Q: What surface does the binder cover on its target, chorismate mutase from Paracoccus subflavus?
Target: MNTLRAHIDALDEQVIGLLAQRHALIARAAQIKKQIGLPARIDDRVEEVVANAGRHAALRGLDRTLIENIWRQLVEAAIAQEDRYLNGDRP
Starting nanobody: DVQLVESGGGLVQPGGSLRLSCAASGDISRALFVGWYRQAPGKQRELVATIDDRGYTYYADSVKGRFTISRDNAKNTVYLQMNSLRPEDTAVYYCNAFLLINIDKNVSYWGQGTLVTVSS

Computed backbone of the complex, before any changes:
Amino acid sequence: MNTLRAHIDALDEQVIGLLAQRHALIARAAQIKKQIGLPARIDDRVEEVVANAGRHAALRGLDRTLIENIWRQLVEAAIAQEDRYLNGDRP
Amino acid sequence: DVQLVESGGGLVQPGGSLRLSCAASGDISRALFVGWYRQAPGKQRELVATIDDRGYTYYADSVKGRFTISRDNAKNTVYLQMNSLRPEDTAVYYCNAFLLINIDKNVSYWGQGTLVTVSS
């Protein structure tokens, strides 16, 4: 049991590392959107990102609904991150 | 390098239509965004419409439902169909191509502009 838990913990750390990489790319996307004049939220793109995550989940035998719910939360956090940058807010 | 040449501008009455074309001399199929901007006298240049490399479009609120952006990669050309034109649409319209060289570097190419005048 403890060895199994250690393996799960290690995988969770790798997942967090990938999410950190995703977060950095969102910061770059915000820079590009500012240069172009685009808003943070583009509704068709939001739905595409969530659907893609769900499709990949289904292909790998994961619960599609669960993954889509998680990804929707990640996408909303990303939009908030981009909005703060596009509006020029500082802490 | 990419050179962009706009055409199709002119004088038109309110409620009329114009179609702007942006012909590229270089391959713009790799552009992350291609778009139209406009600048009215005494105002800042503003985004009108974009189309990305996946075909997703964005329109400024002031032109939604009246303007349509499209691209023809075979002709290396981007179009802006402008319907139901209003006097406030009067501006110089610029084509822009935004290319991402790599994750950290980008380049923009701009056309010379084409004048659209909407007047009765």

A: It covers two helical stretches and the loop between them. The target's Ile32, Ile36, Leu38 and Pro39 form a hydrophobic patch, flanked by Leu25, Arg28 and Gln35 on one side and Asp44, Arg45 and Glu48 on the other. All structures and binding effects here are computed, not measured. Numbering runs sequentially along each chain, without an antibody scheme. Each round mutates the baseline, the best binder so far.

Q: With p.Tyr56Ala and p.Asn106Glu, is the binder predicted to become less sticky?

A: Yes, far less. The binder's Tyr56, in CDR2, lies against target Asp44 and Glu48 and hydrogen-bonds to the latter. Its Asn106, in CDR3, hydrogen-bonds to target Arg28 and Gln35. The variant has no reliable pose, and neither mutation can be blamed individually.

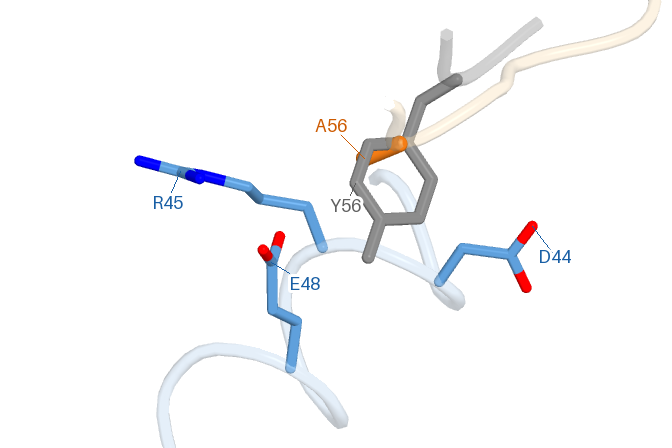
Position 56 in p.Tyr56Ala, with the old side chain gray, the new one orange and target Asp44, Arg45 and Glu48 blue. These views use one predicted model apiece and draw its polar contacts as dashes; the text follows the consensus of the predictions, so the two can differ.

Q: Statement: p.Arg54Gly, p.Tyr58Pro and p.Ile103Gly would impair recognition. True?

A: True, predicted recognition is severely impaired. The binder gives up Arg54's salt bridge to target Glu48, Tyr58's packing against target Leu38 and Pro39, and Ile103's against target Leu25. Glycine and proline also alter backbone flexibility, so there are several possible reasons why no clear pose emerges.

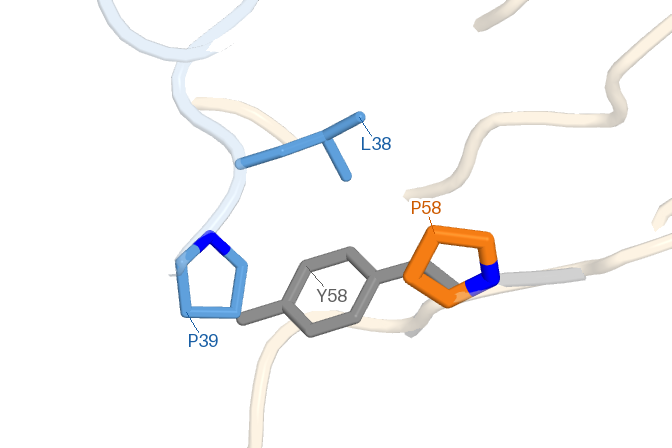
The p.Tyr58Pro variant overlaid on the baseline pose, beside target Leu38 and Pro39.

Q: Tell me if p.Tyr56Arg, p.Leu100Tyr and p.Asn106Tyr compromise binding.

A: Yes, modelled binding is heavily compromised. Arginine might suit the target's Asp44 and Glu48, but Arg45 is also nearby. In CDR3, bulky rings replace Leu100, which grazes target Arg28 and Ile32, and the hydrogen-bonding Asn106. Without a dependable pose, the cause stays open.

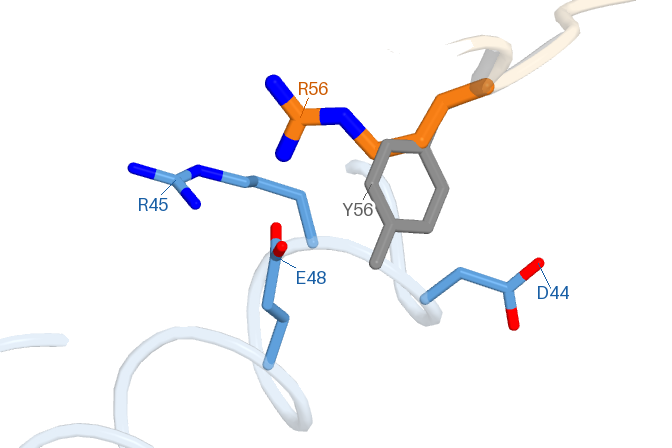
The p.Tyr56Arg variant overlaid on the baseline pose, near target Asp44, Arg45 and Glu48.

Q: Say we engineered in p.Thr50Ser, p.Tyr56Phe and p.Leu100Pro. Gain, loss or no real change?

A: A large predicted loss, with no convincing placement. The binder's Thr50 only brushes target Ile36 and Leu38. Phe56 lacks the hydroxyl for bonding to target Glu48, and Pro100 may distort CDR3, but these effects cannot be separated.

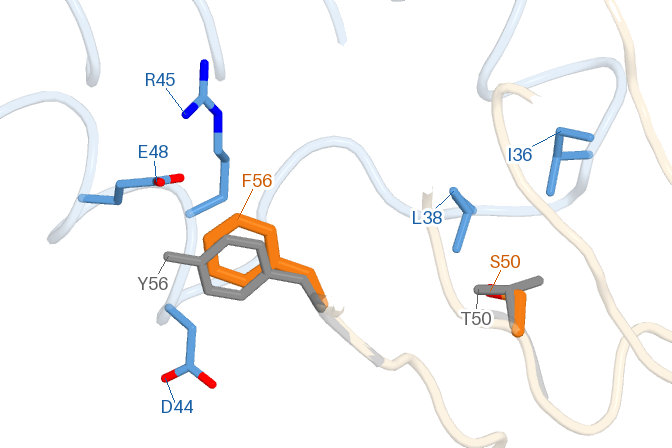
The p.Tyr56Phe and p.Thr50Ser changes overlaid on the baseline pose, with target Ile36, Leu38, Asp44, Arg45 and Glu48.

Q: If p.Tyr58Arg and p.Ile103Thr were made, would you call the binder stronger or weaker?

A: Much weaker in the prediction, and its position is uncertain. Both mutations put more polar side chains against hydrophobic target residues: Leu38 and Pro39 for position 58, Leu25 for position 103. That mismatch is a plausible cause.

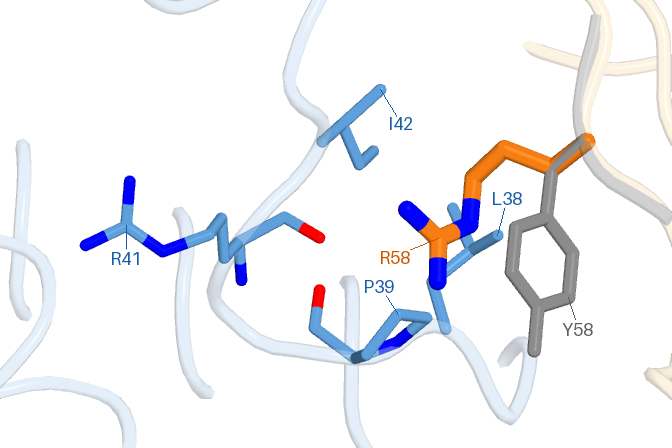
The p.Tyr58Arg variant overlaid on the baseline pose, with target Leu38, Pro39, Arg41 and Ile42.

Q: With p.Tyr58Ser alone, is the binder expected to be less sticky?

A: Yes, far less, with no trustworthy pose predicted. This time the effect belongs to one position. Serine is probably too small to cover the target's Leu38 and Pro39 as the tyrosine ring does. The starting design remains the baseline.

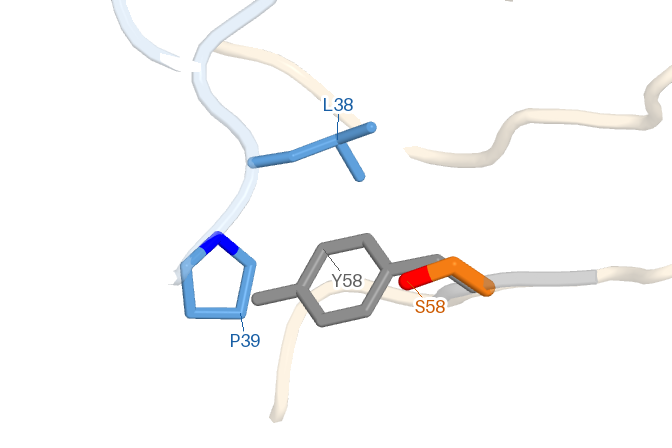
The p.Tyr58Ser variant overlaid on the baseline pose, beside target Leu38 and Pro39.

Q: True or false: p.Phe33Tyr with p.Tyr56Ala would impair recognition.

A: False; predicted recognition improves, and both enter the baseline. In CDR1, Tyr33 keeps phenylalanine's packing against target Ile36 and Leu38. Ala56 gives up the hydrogen bond to target Glu48 and only skims Asp44. The contacts don't explain the gain, but they show that Tyr56 is dispensable here, although the same alanine is part of round one's loss.

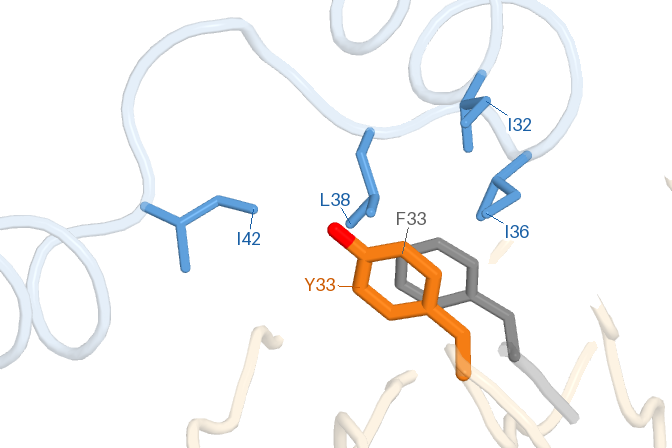
The p.Phe33Tyr site, with target Ile32, Ile36, Leu38 and Ile42.

Q: Do p.Thr57Ser and p.Tyr58His compromise binding?

A: Yes, computed binding is weaker. Ser57 loses threonine's light touch on target Ile42 and Asp44. His58 still rests on target Leu38 and Pro39, though its smaller, more polar ring may cover them less well. Either could be responsible.

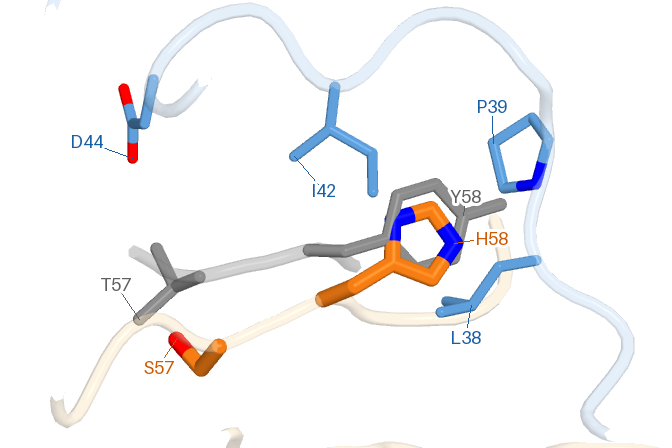
The p.Tyr58His and p.Thr57Ser sites, with target Leu38, Pro39, Ile42 and Asp44.

Q: Suppose we introduce p.Tyr33Glu and p.Ala56Phe. Gain, loss or no real change?

A: A large predicted loss, leaving no settled pose. Glu33 puts a charge where a ring meets the target's Ile36 and Leu38, which is probably costly. Phe56 also restores bulk near target Asp44, and its share is unknown.

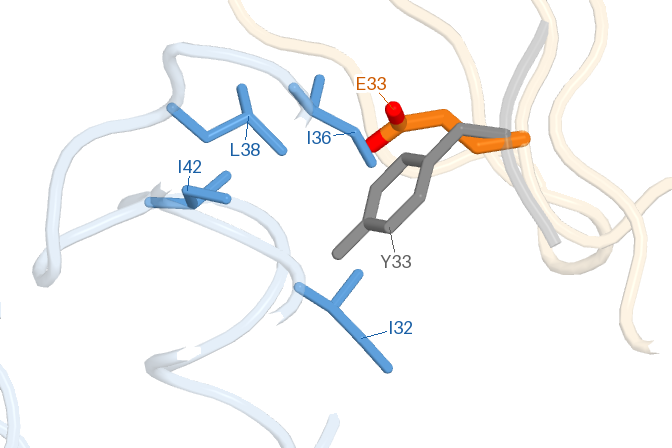
The p.Tyr33Glu variant overlaid on the baseline pose, with target Ile32, Ile36, Leu38 and Ile42.

Q: Would p.Thr57Arg make a stronger or weaker binder?

A: Stronger, as modelled, and it joins the baseline. The binder's Thr57 makes only glancing contact with target Ile42 and Asp44, whereas Arg57 forms a salt bridge and a backbone hydrogen bond with Asp44. A long, positive side chain appears to suit this acidic spot.

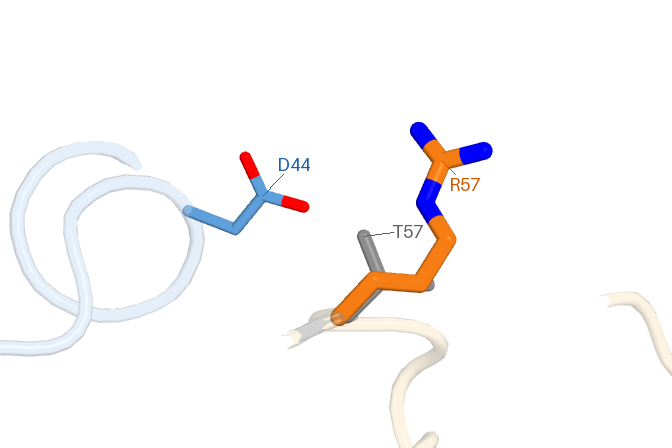
The p.Thr57Arg site beside target Asp44.

Q: With p.Leu32Tyr, p.Arg54Thr and p.Tyr58Trp, does the binder become less sticky?

A: No, it is predicted to be stickier, and all three are kept. The binder's Tyr32 meets target Ile32 as leucine does. Thr54 trades the salt bridge with target Glu48 for a hydrogen bond, removing a positive charge close to target Arg45. Trp58 covers target Leu38 and Pro39 and extends to Ile42.

Elsewhere, binder Leu47 gains packing against target Ile36, Thr50 against target Leu38, and Asp104 gains a backbone hydrogen bond with target Arg28. Wider coverage and less repulsion may both help, but no mutation is tested alone.

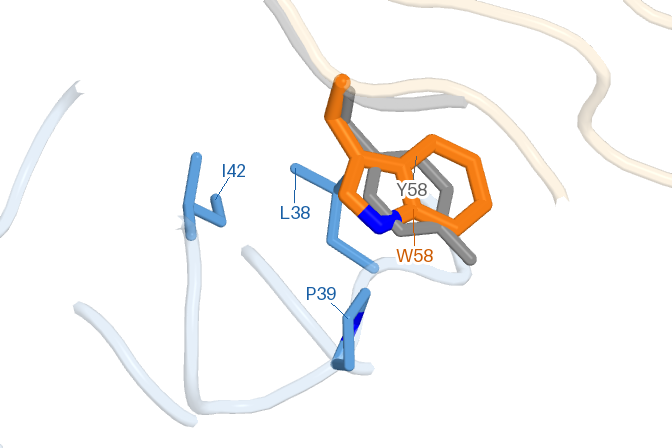
The p.Tyr58Trp site, with target Leu38, Pro39 and Ile42.

Q: Statement: p.Leu99Phe, p.Ile101Leu and p.Asn106Glu would impair recognition. True?

A: Not true; predicted recognition stays about level, so the baseline stands. Binder positions 99 and 101 have no lasting target contact before or after. Asn106, in this baseline, hydrogen-bonds only to target Arg28, while Glu106 forms a salt bridge with it and hydrogen-bonds to Gln35. Binder Asp104 loses its backbone bond with Arg28, perhaps offsetting that.

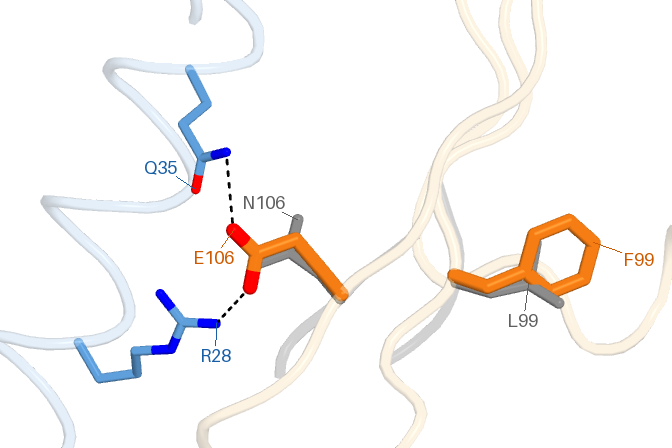
The p.Asn106Glu and p.Leu99Phe sites, with target Arg28 and Gln35.

Q: Tell me if p.Val34Leu, p.Asp52Ser and p.Asn106Glu compromise binding.

A: They don't; they strengthen predicted binding and are carried forward. Glu106 again pairs with target Arg28 and Gln35, and Asp104's bond again disappears. Binder position 34 stays off the target, and Ser52 loses aspartate's faint contact with target Arg45. Since Glu106 also features in the level result of round twelve, the accompanying mutations seem to matter, perhaps through loop shape. The contacts don't show how.

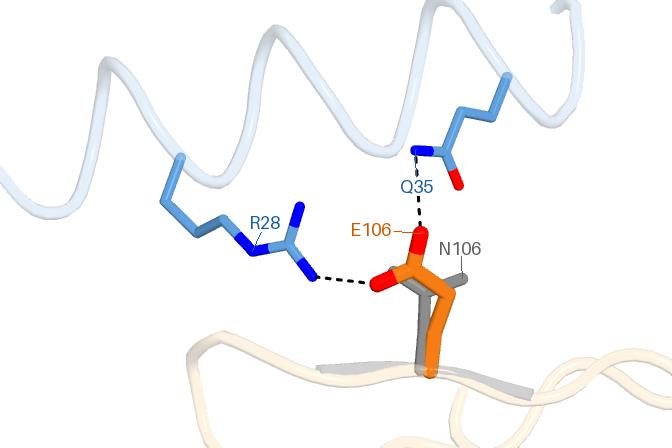
The p.Asn106Glu site, with target Arg28 and Gln35.

Q: Say we made p.Tyr33Phe, p.Thr54Pro and p.Trp58Phe. Gain, loss or no real change?

A: A large computed loss. Phe33 retains tyrosine's contacts with target Ile32, Ile36 and Leu38. Pro54 touches target Glu48 without threonine's hydrogen bond, although binder Ala56 gains a backbone bond there. Phe58 no longer reaches target Ile42, and binder Leu47 and Thr50 lose their packing against target Ile36 and Leu38, respectively. Thinner hydrophobic coverage may contribute, as may proline's constraint on CDR2.

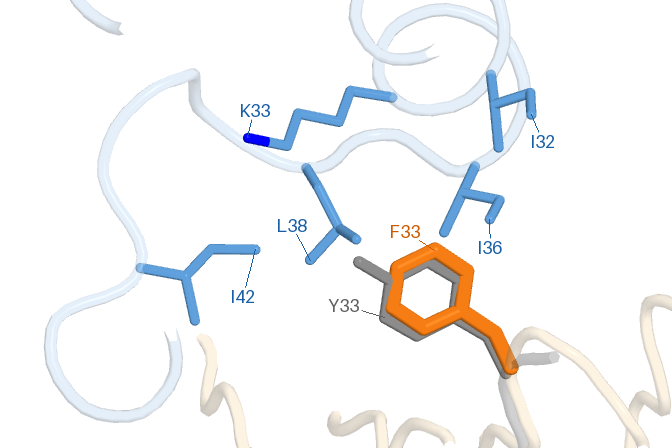
The p.Tyr33Phe site, with target Ile32, Lys33, Ile36, Leu38 and Ile42.

Q: If p.Thr50Val were made, would the binder be stronger or weaker?

A: Neither; the prediction is comparable, and threonine stays. The two similarly shaped side chains both sit against target Leu38, suggesting that the hydroxyl matters little.

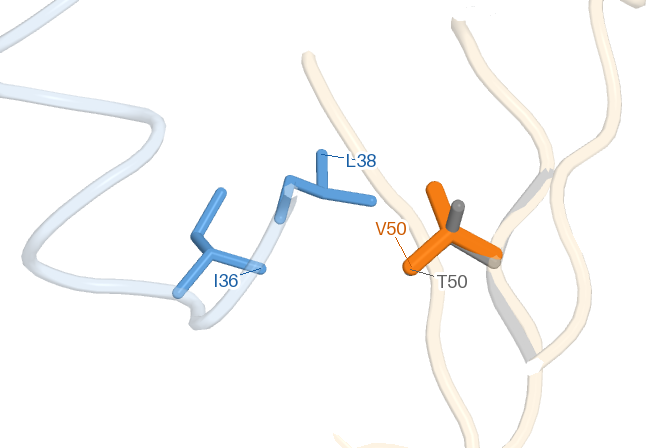
The p.Thr50Val site, with target Ile36 and Leu38.

Q: With p.Phe98Gly, does the binder become less sticky?

A: Yes, far less in the prediction, which finds no credible pose. The binder's Phe98, in CDR3, lies against target Ile32 and Ile36. Glycine removes that ring, probably leaving a gap over the hydrophobic patch and loosening the loop.

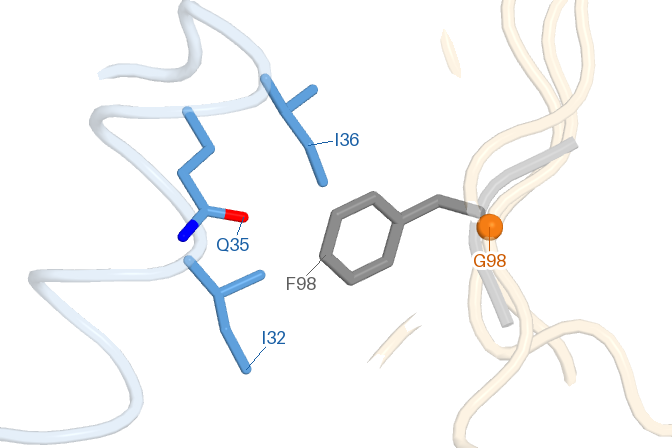
The p.Phe98Gly variant overlaid on the baseline pose, with target Ile32, Gln35 and Ile36.

Q: Which design comes out best overall?

A: The baseline from round thirteen, predicted to bind far better than the start, with a confidently modelled interface. It carries p.Leu32Tyr, p.Phe33Tyr, p.Val34Leu, p.Asp52Ser, p.Arg54Thr, p.Tyr56Ala, p.Thr57Arg, p.Tyr58Trp and p.Asn106Glu.
Final sequence: DVQLVESGGGLVQPGGSLRLSCAASGDISRAYYLGWYRQAPGKQRELVATISDTGARWYADSVKGRFTISRDNAKNTVYLQMNSLRPEDTAVYYCNAFLLINIDKEVSYWGQGTLVTVSS

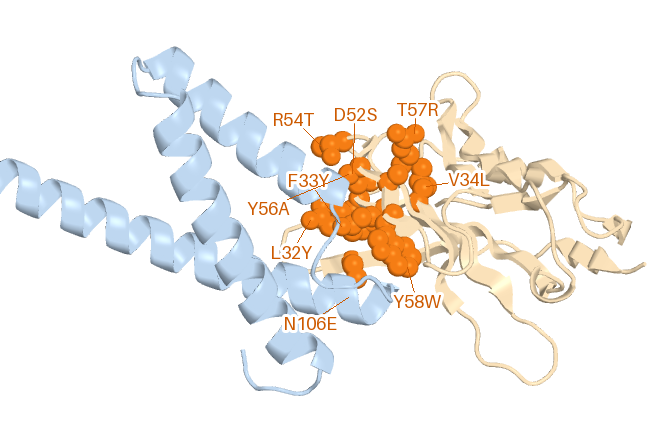
The final complex, with the target pale blue, the binder pale orange and side chains that differ from the start as orange spheres.

Q: What does this target want from a binder?

A: The predictions favor aromatic cover for its hydrophobic patch: binder Phe98 against target Ile32 and Ile36, Tyr33 against those and Leu38, and a large ring at 58, here tryptophan, across Leu38, Pro39 and Ile42. Binder Tyr32, Leu47, Thr50 and Leu100 fill in around them, Ile103 covers target Leu25, and framework Tyr37 hydrogen-bonds to the backbone of target Ile36.

At the edges they favor matched polar partners. Arginine at binder position 57 helps on its own, although the final model retains only its backbone bond with target Asp44. Thr54 facing target Glu48, a small Ala56 beside target Asp44 and Arg45, and Glu106 facing target Arg28 and Gln35 all fit, but are supported only in combination.

The clearest things to avoid are stripping the rings from positions 58 and 98. Charges against the hydrophobic patch, and proline or glycine at loop contacts, also accompany large predicted losses, though mostly alongside other mutations.